The target is a putative mobile element protein from Streptomyces.

Target sequence: MSMSTFQVTMSGAAPKHRFLTTAAAVDDGAVMRLAVAGEIPVGVTDGTDLANGEEFTFSVSGRAVWEVEAGEGIDPGNMVRCGTLGKAFVCDPGDLYAVGMALDDAASAGTVIRVAPLRTVGMGGMAGTAPTINNVASPFASLTAAADAHNALLAALRTRGVIAGT

Starting minibinder sequence: SEKELLIANTLDLLDRDHGLMRKKGFKVDPARYRRELERRLREAFAGVGDNAISDRTEARAMEILAEVVMEALDAN

A model of the two together, with the target as the first chain:
């Protein structure tokens, strides 16, 4: 099995050691750009700044360790997300935007750290299939009927992951 | 600087959106909206240090971009 490599073009500039993401589909080839906060990266710039319009070969080799500039202080073992200008920022372990685990310490912004990428199966948003909630009669037949309707709505919202609780 | 990188890349995103709009038959004056976007970004970030860009700053840039794109669409 040969290594997967792709010829890509930069849309906009990206400093070295920053998260990259794909641009929208293009007619004549793959396009990448500097990721912004909350985006899902597909890779990082290496040790060279990339200019707008620059062409380069992007390589995906299994579970690459990403070298990325920290945007804040980070401890090893912290989960990180793509943050401002494609830098790594600490996030909660269950964050939908978590992209990997820090392998190095960053005392503050500016340190290049190694990040072990995480495979993500979901892309955020609502879970599952929309449950059926029908309109109720007007007026409610009783306070009990109103409570039941309210609790059915809460259950539907929980099924979709919108709220927590029981 | 980080501020200039954000502004330049935001302008490049507008150019990209304008290209898509023209492919769909919208009439867009790209130079006018590019100048307007740059003006709004520089005004909004006048008080932001050159290397003090935050997630909130980026989010604001994306909001301003969306506003300018919508104004261009509404002009059609």
């Amino acid at each position: 099995m040969s290594m997967s490599t792709f010829q890509v073009t930069m849309s906009g500039a990206a400093p070295k050691h920053r998260f990259l993401t794909t641009a929208a589909a293009v007619d004549d080839g793959a396009v990448m750009r500097l990721a912004v906060a909350g985006e899902i990266p597909v890779g990082v710039t290496d040790g060279t700044d990339l200019a707008n319009g620059e062409e380069f070969t992007f390589s995906v080799s299994g579970r690459a360790v990403w070298e990325v500039e920290a945007g804040e202080g980070i401890d090893p073992g912290n989960m990180v997300r793509c943050g401002t200008l494609g830098k790594a920022f600490v996030c909660d372990p269950g964050d939908l935007y978590a992209v990997g685990m820090a392998l190095d310490d960053a005392a503050s912004a500016g340190t290049v750290i190694r990040v072990a990428p995480l495979r993500t199966v979901g892309m955020g948003g609502m879970a599952g299939t929309a449950p059926t909630i029908n309109n109720v009669a007007s007026p409610f037949a009783s306070l009990t009927a109103a409570a039941d309707a309210h609790n059915a709505l809460l259950a539907a919202l929980r099924t979709r992951g919108v709220i927590a609780g029981t | 600087s980080e501020k200039e990188l954000l502004i330049a890349n935001t302008l490049d995103l507008l150019d990209r959106d304008h290209g898509l709009m023209r492919k769909k038959g919208f009439k867009v004056d790209p130079a006018r909206y590019r100048r307007e976007l740059e003006r709004r970004l520089r005004e909004a970030f006048a008080g932001v240090g050159d290397n003090a860009i935050s997630d909130r700053t980026e989010a604001r840039a994306m909001e301003i971009l969306a506003e300018v794109v919508m104004e261009a669409l509404d002009a059609n």

Nothing here was measured: every structure and every effect on binding is a model's prediction.

Problem. E58W replaces Glu58 in the binder's third helix, which rests against target Val36, Thr84 and Leu85 and hydrogen-bonds to the backbone of Ala37 and Leu85. In which direction does it push predicted binding?

Solution. Sharply downward, so the starting sequence remains the working design. The mutant cannot be placed reliably on the target. Tryptophan is probably too bulky here, and its side chain cannot accept the hydrogen bonds that glutamate does.

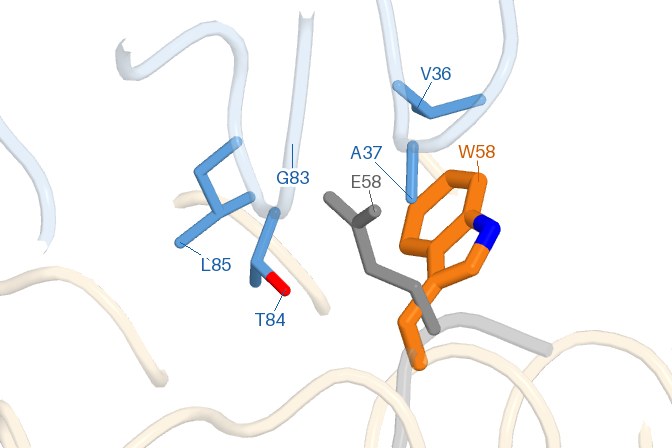
E58W beside target Val36, Ala37, Thr84 and Leu85, with the old side chain gray, the new one orange and target residues blue. In every panel, a dashed line is a polar contact in that particular model; the discussion ignores those that don't recur across predictions.

Problem. R16E reverses the charge of Arg16 in the binder's first helix, which hydrogen-bonds to the backbone of target Ala24. Does this mutant improve on the working design?

Solution. No, predicted binding declines. No dependable bound structure emerges. Arginine can donate a hydrogen bond to a backbone carbonyl, whereas the shorter, negative glutamate presumably offers this loop little.

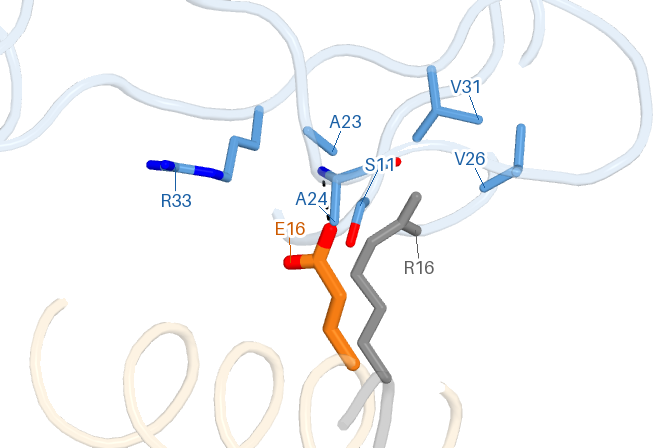
R16E near target Ser11, Ala24, Val31 and Arg33.

Problem. E58T puts threonine where binder Glu58 hydrogen-bonds to target Ala37 and Leu85. Is binding preserved?

Solution. No, it is predicted to be greatly reduced. The binder's placement becomes uncertain. Since a small residue fails as well as a large one, crowding alone is an unlikely explanation; threonine lacks both glutamate's reach and its charge.

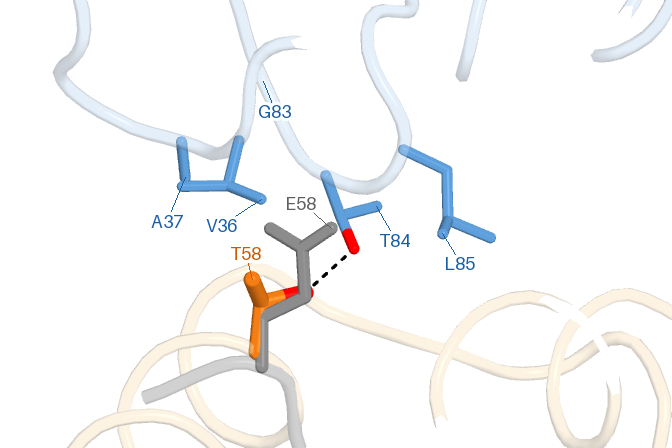
E58T beside target Val36, Ala37, Thr84 and Leu85.

Problem. D55N neutralises Asp55 in the binder's third helix, which touches target Ala37, forms a salt bridge with Arg81 and hydrogen-bonds to Thr84 through both backbone and side chain. How would you characterise the impact on the bound state?

Solution. The modelled bound state is destabilised, and the new contacts cannot be assigned with confidence. Asparagine keeps the shape but cannot form a salt bridge, suggesting that negative charge matters beside target Arg81.

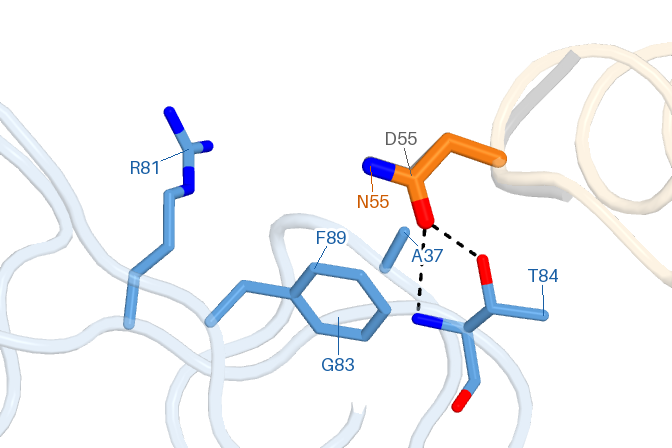
D55N near target Ala37, Arg81 and Thr84.

Problem. R16Y substitutes an aromatic ring for binder Arg16, the hydrogen-bond partner of target Ala24. What is the expected outcome relative to the working design?

Solution. Binding is likely impaired. The model settles on no clear arrangement. Tyrosine can donate a hydrogen bond, but like glutamate it lacks arginine's flexible reach and positive charge, either of which may matter.

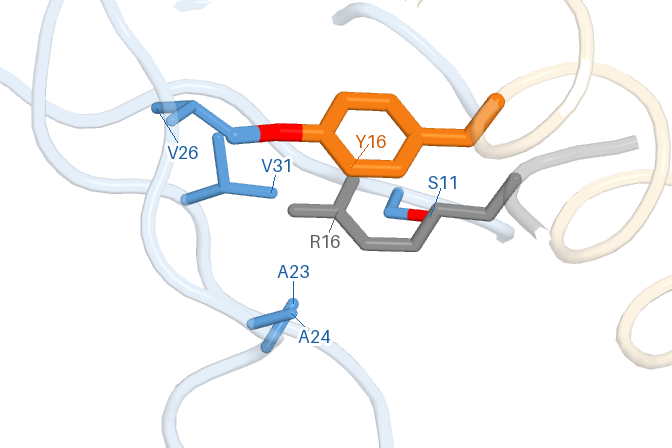
R16Y near target Ser11, Ala24, Val26 and Val31.

Problem. L6F enlarges Leu6 in the binder's first helix, which only grazes target Leu85. Would it be worth keeping?

Solution. No, computed binding declines with it. There is no trustworthy complex to explain why, though a rigid ring may fit poorly in the space leucine occupies.

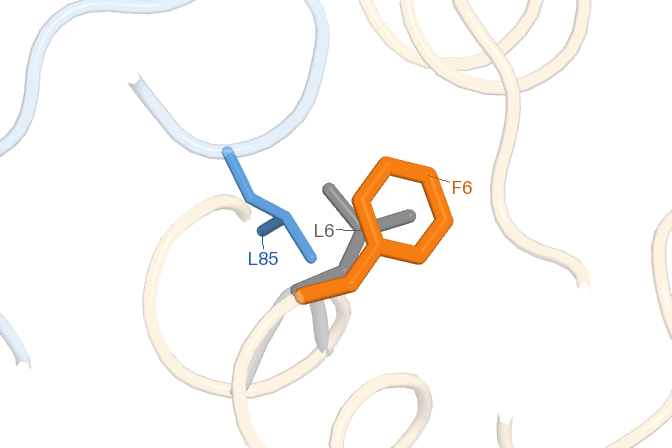
L6F beside target Leu85.

Problem. E58Q gives binder Glu58 an amide in place of the carboxylate that meets the backbone of target Ala37 and Leu85. Which way does it push predicted binding?

Solution. Steeply downward, leaving no convincing bound arrangement. Glutamine is nearly the same size as glutamate, so together with tryptophan and threonine it points to the carboxylate itself, probably as a strong acceptor for backbone NH groups.

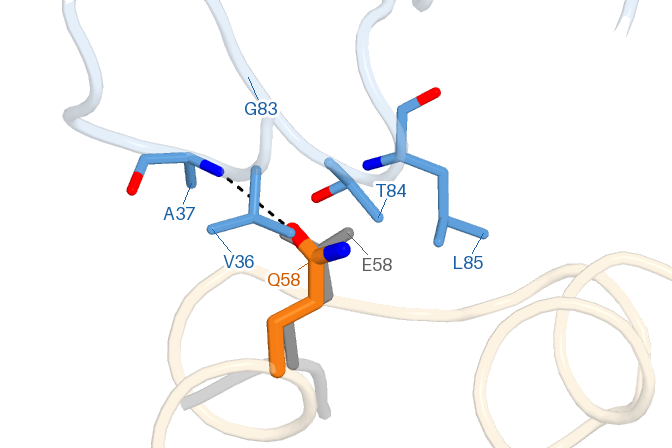
E58Q beside target Val36, Ala37, Thr84 and Leu85.

Problem. L13M changes Leu13 in the binder's first helix, which makes only glancing contact with target Arg33. Has binding improved over the working design?

Solution. Yes, predicted binding improves, and L13M joins the working design. Met13 now lies against target Arg33. Its longer, unbranched side chain probably reaches this strand residue more easily.

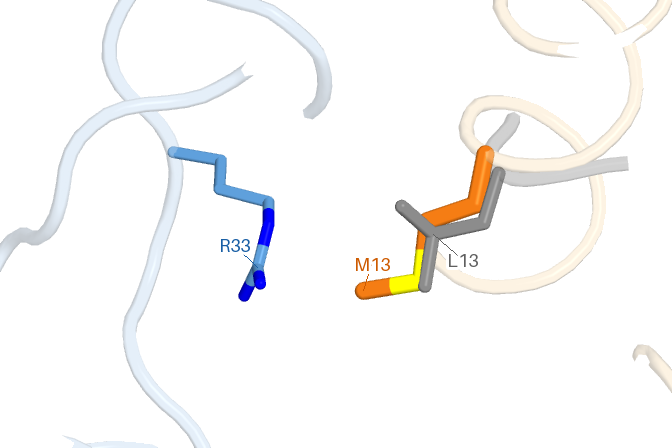
L13M beside target Arg33.

Problem. K23E reverses the charge of Lys23 in the binder's first helix, which hydrogen-bonds to the backbone of target Val26 and forms a salt bridge with Asp27. Is binding preserved in this mutant?

Solution. No, the model predicts a reduction. Glu23 finds no lasting contact, and binder Arg16 loses its hydrogen bond to target Ala24. Repulsion from target Asp27 plausibly loosens this end of the helix.

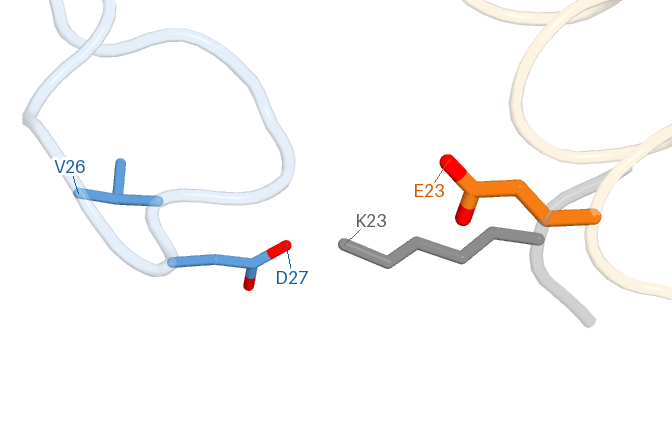
K23E near target Val26 and Asp27.

Problem. I53A shortens Ile53, a binder loop residue that leans on target Thr84 and Leu85. What is its impact on the bound state?

Solution. The bound state is predicted to be stabilised, and I53A is carried forward with L13M. Ala53 only brushes those target residues, while binder Leu5 gains contact with Leu85. Less bulk in the loop may let the first helix settle closer.

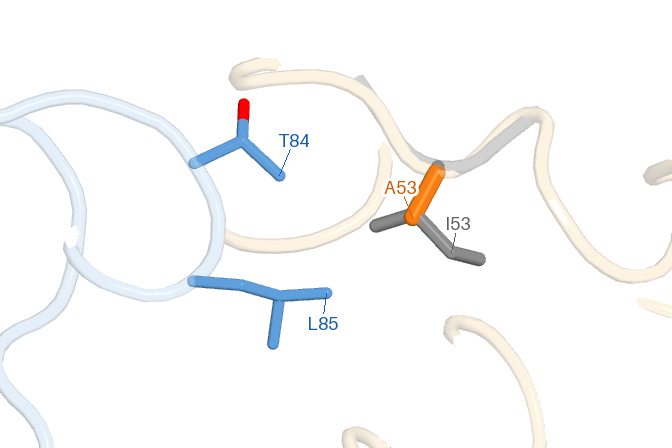
I53A beside target Thr84 and Leu85.

Problem. E2M replaces Glu2 in the binder's first helix, which touches target Leu85 and forms a salt bridge with Lys87. What outcome would you expect relative to the working design?

Solution. Binding is likely to be severely impaired. The mutant's position on the target is unresolved. Methionine could supply nonpolar contact but cannot pair with target Lys87, so the lost charge is the probable cause.

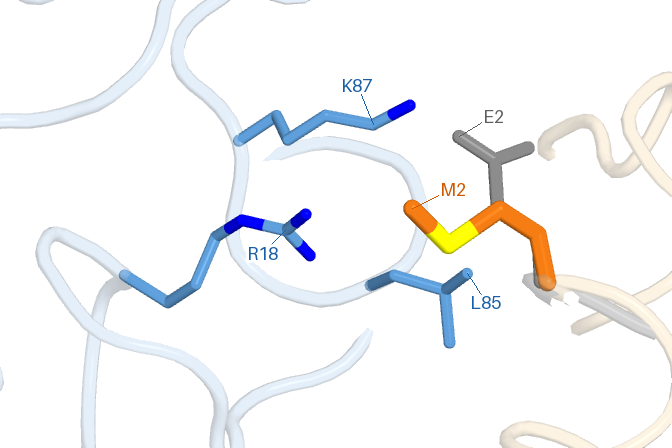
E2M, laid onto the working design's pose, near target Arg18, Leu85 and Lys87.

Problem. L20I moves the side-chain branch of Leu20 in the binder's first helix, which sits against target Val26. Is it worth adopting?

Solution. Not especially; predicted binding barely changes, and the working design keeps leucine. Ile20 still meets target Val26, suggesting that either isomer suits this spot. The salt bridge from binder Lys23 to target Asp27 reappears, without evident benefit.

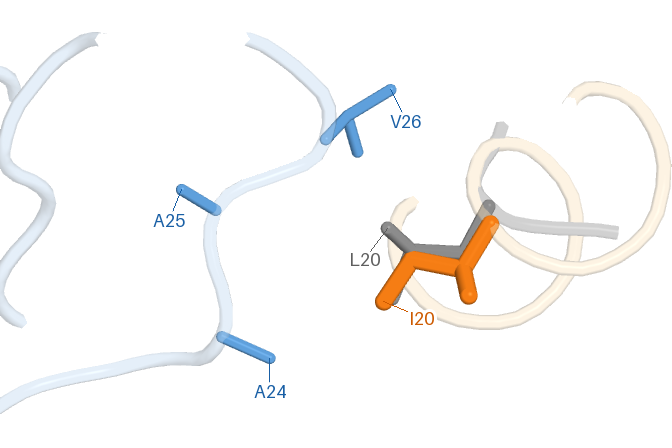
L20I near target Ala24, Ala25 and Val26.

Problem. D12G removes the side chain of Asp12 in the binder's first helix, which rests on target Gly12. In which direction does predicted binding move?

Solution. Downward. The new glycine only skims target Ser11, and binder Arg16 loses its hydrogen bond to target Ala24. Glycine's flexibility probably makes the helix less stable.

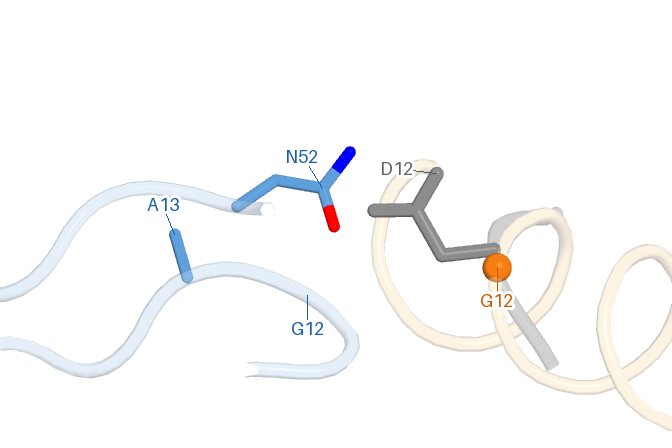
Binder edit D12G near target Gly12, Ala13 and Asn52.

Problem. D12A leaves a methyl group where binder Asp12 meets target Gly12. Does this mutant bind better than the working design?

Solution. Yes, computed binding improves, and D12A is kept alongside L13M and I53A. Ala12 lightly touches target Ser11, Gly12 and Asn52, and binder Lys23 regains its salt bridge with target Asp27. Binder Arg16 again loses its bond to target Ala24, so that loss alone cannot explain the glycine result. Helix preference may account for both, since alanine favors a helix more than aspartate does, and glycine less.

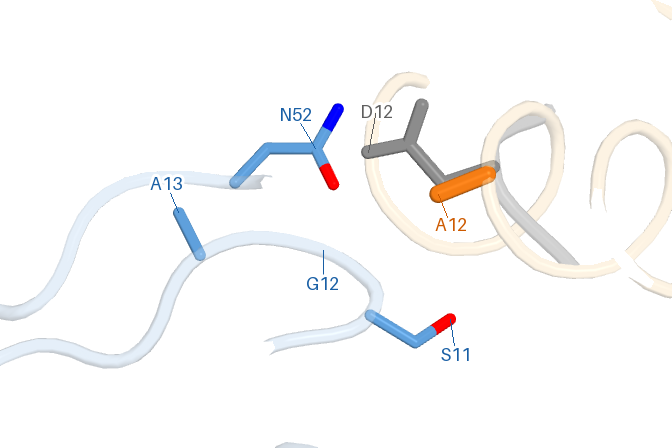
Binder edit D12A near target Ser11, Gly12, Ala13 and Asn52.

Problem. A53H introduces a ring at binder Ala53, which lies in faint contact with target Thr84 and Leu85. How is the bound state affected?

Solution. It is strongly destabilised in the prediction, so alanine stays. His53 just grazes target Thr84. Binder Glu2 gains a salt bridge with target Arg18, and binder Leu6 meets target Leu85. Farther along, binder Arg16 loses contact with target Ser11, while binder Leu20 and Lys23 lose their respective packing and hydrogen bond with target Val26. Bulk at position 53 may tilt the first helix away, consistent with alanine also outperforming isoleucine.

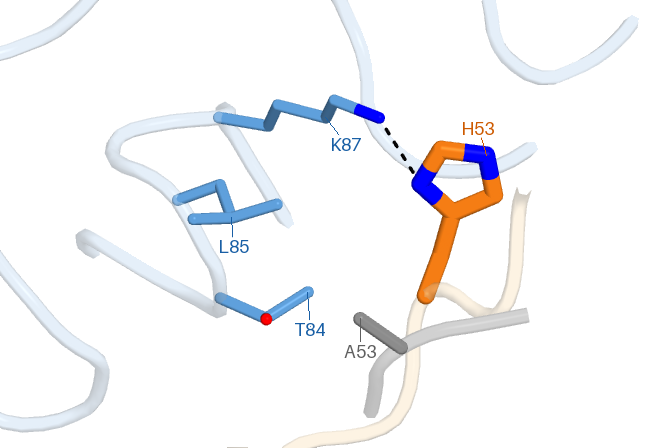
A53H near target Thr84, Leu85 and Lys87.

The best design overall is D12A/L13M/I53A, predicted to bind far better than the start and modelled with a confident interface.

Final sequence: SEKELLIANTLAMLDRDHGLMRKKGFKVDPARYRRELERRLREAFAGVGDNAASDRTEARAMEILAEVVMEALDAN

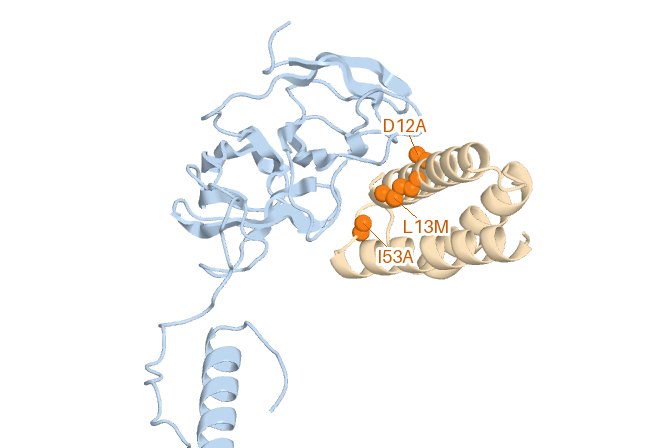
The final complex, with the target pale blue, the binder pale orange and side chains that differ from the start as orange spheres.

The predictions favor a binder with three acidic anchors: Glu58 against the backbone of target Ala37 and Leu85, Asp55 against target Arg81 and Thr84, and Glu2 against target Lys87.

Along the binder's first helix, they favor alanine at 12, methionine at 13 for target Arg33, leucine or isoleucine at 20 for target Val26, and lysine at 23 for target Asp27. Arginine is preferred at 16, where it ends up against target Ser11 and Val31. Binder Leu5 covers target Ala13, Pro15, Leu34 and Leu85, and binder Asn9 hydrogen-bonds to the backbone of target Ala13, though neither position was varied. In the binder's loop, position 53 does best with a small side chain such as alanine.

The predictions argue against neutralising the anchors, even with similarly shaped amides at 55 and 58. They also disfavor phenylalanine at 6, glycine at 12, glutamate or tyrosine at 16, negative charge at 23 and bulk at 53.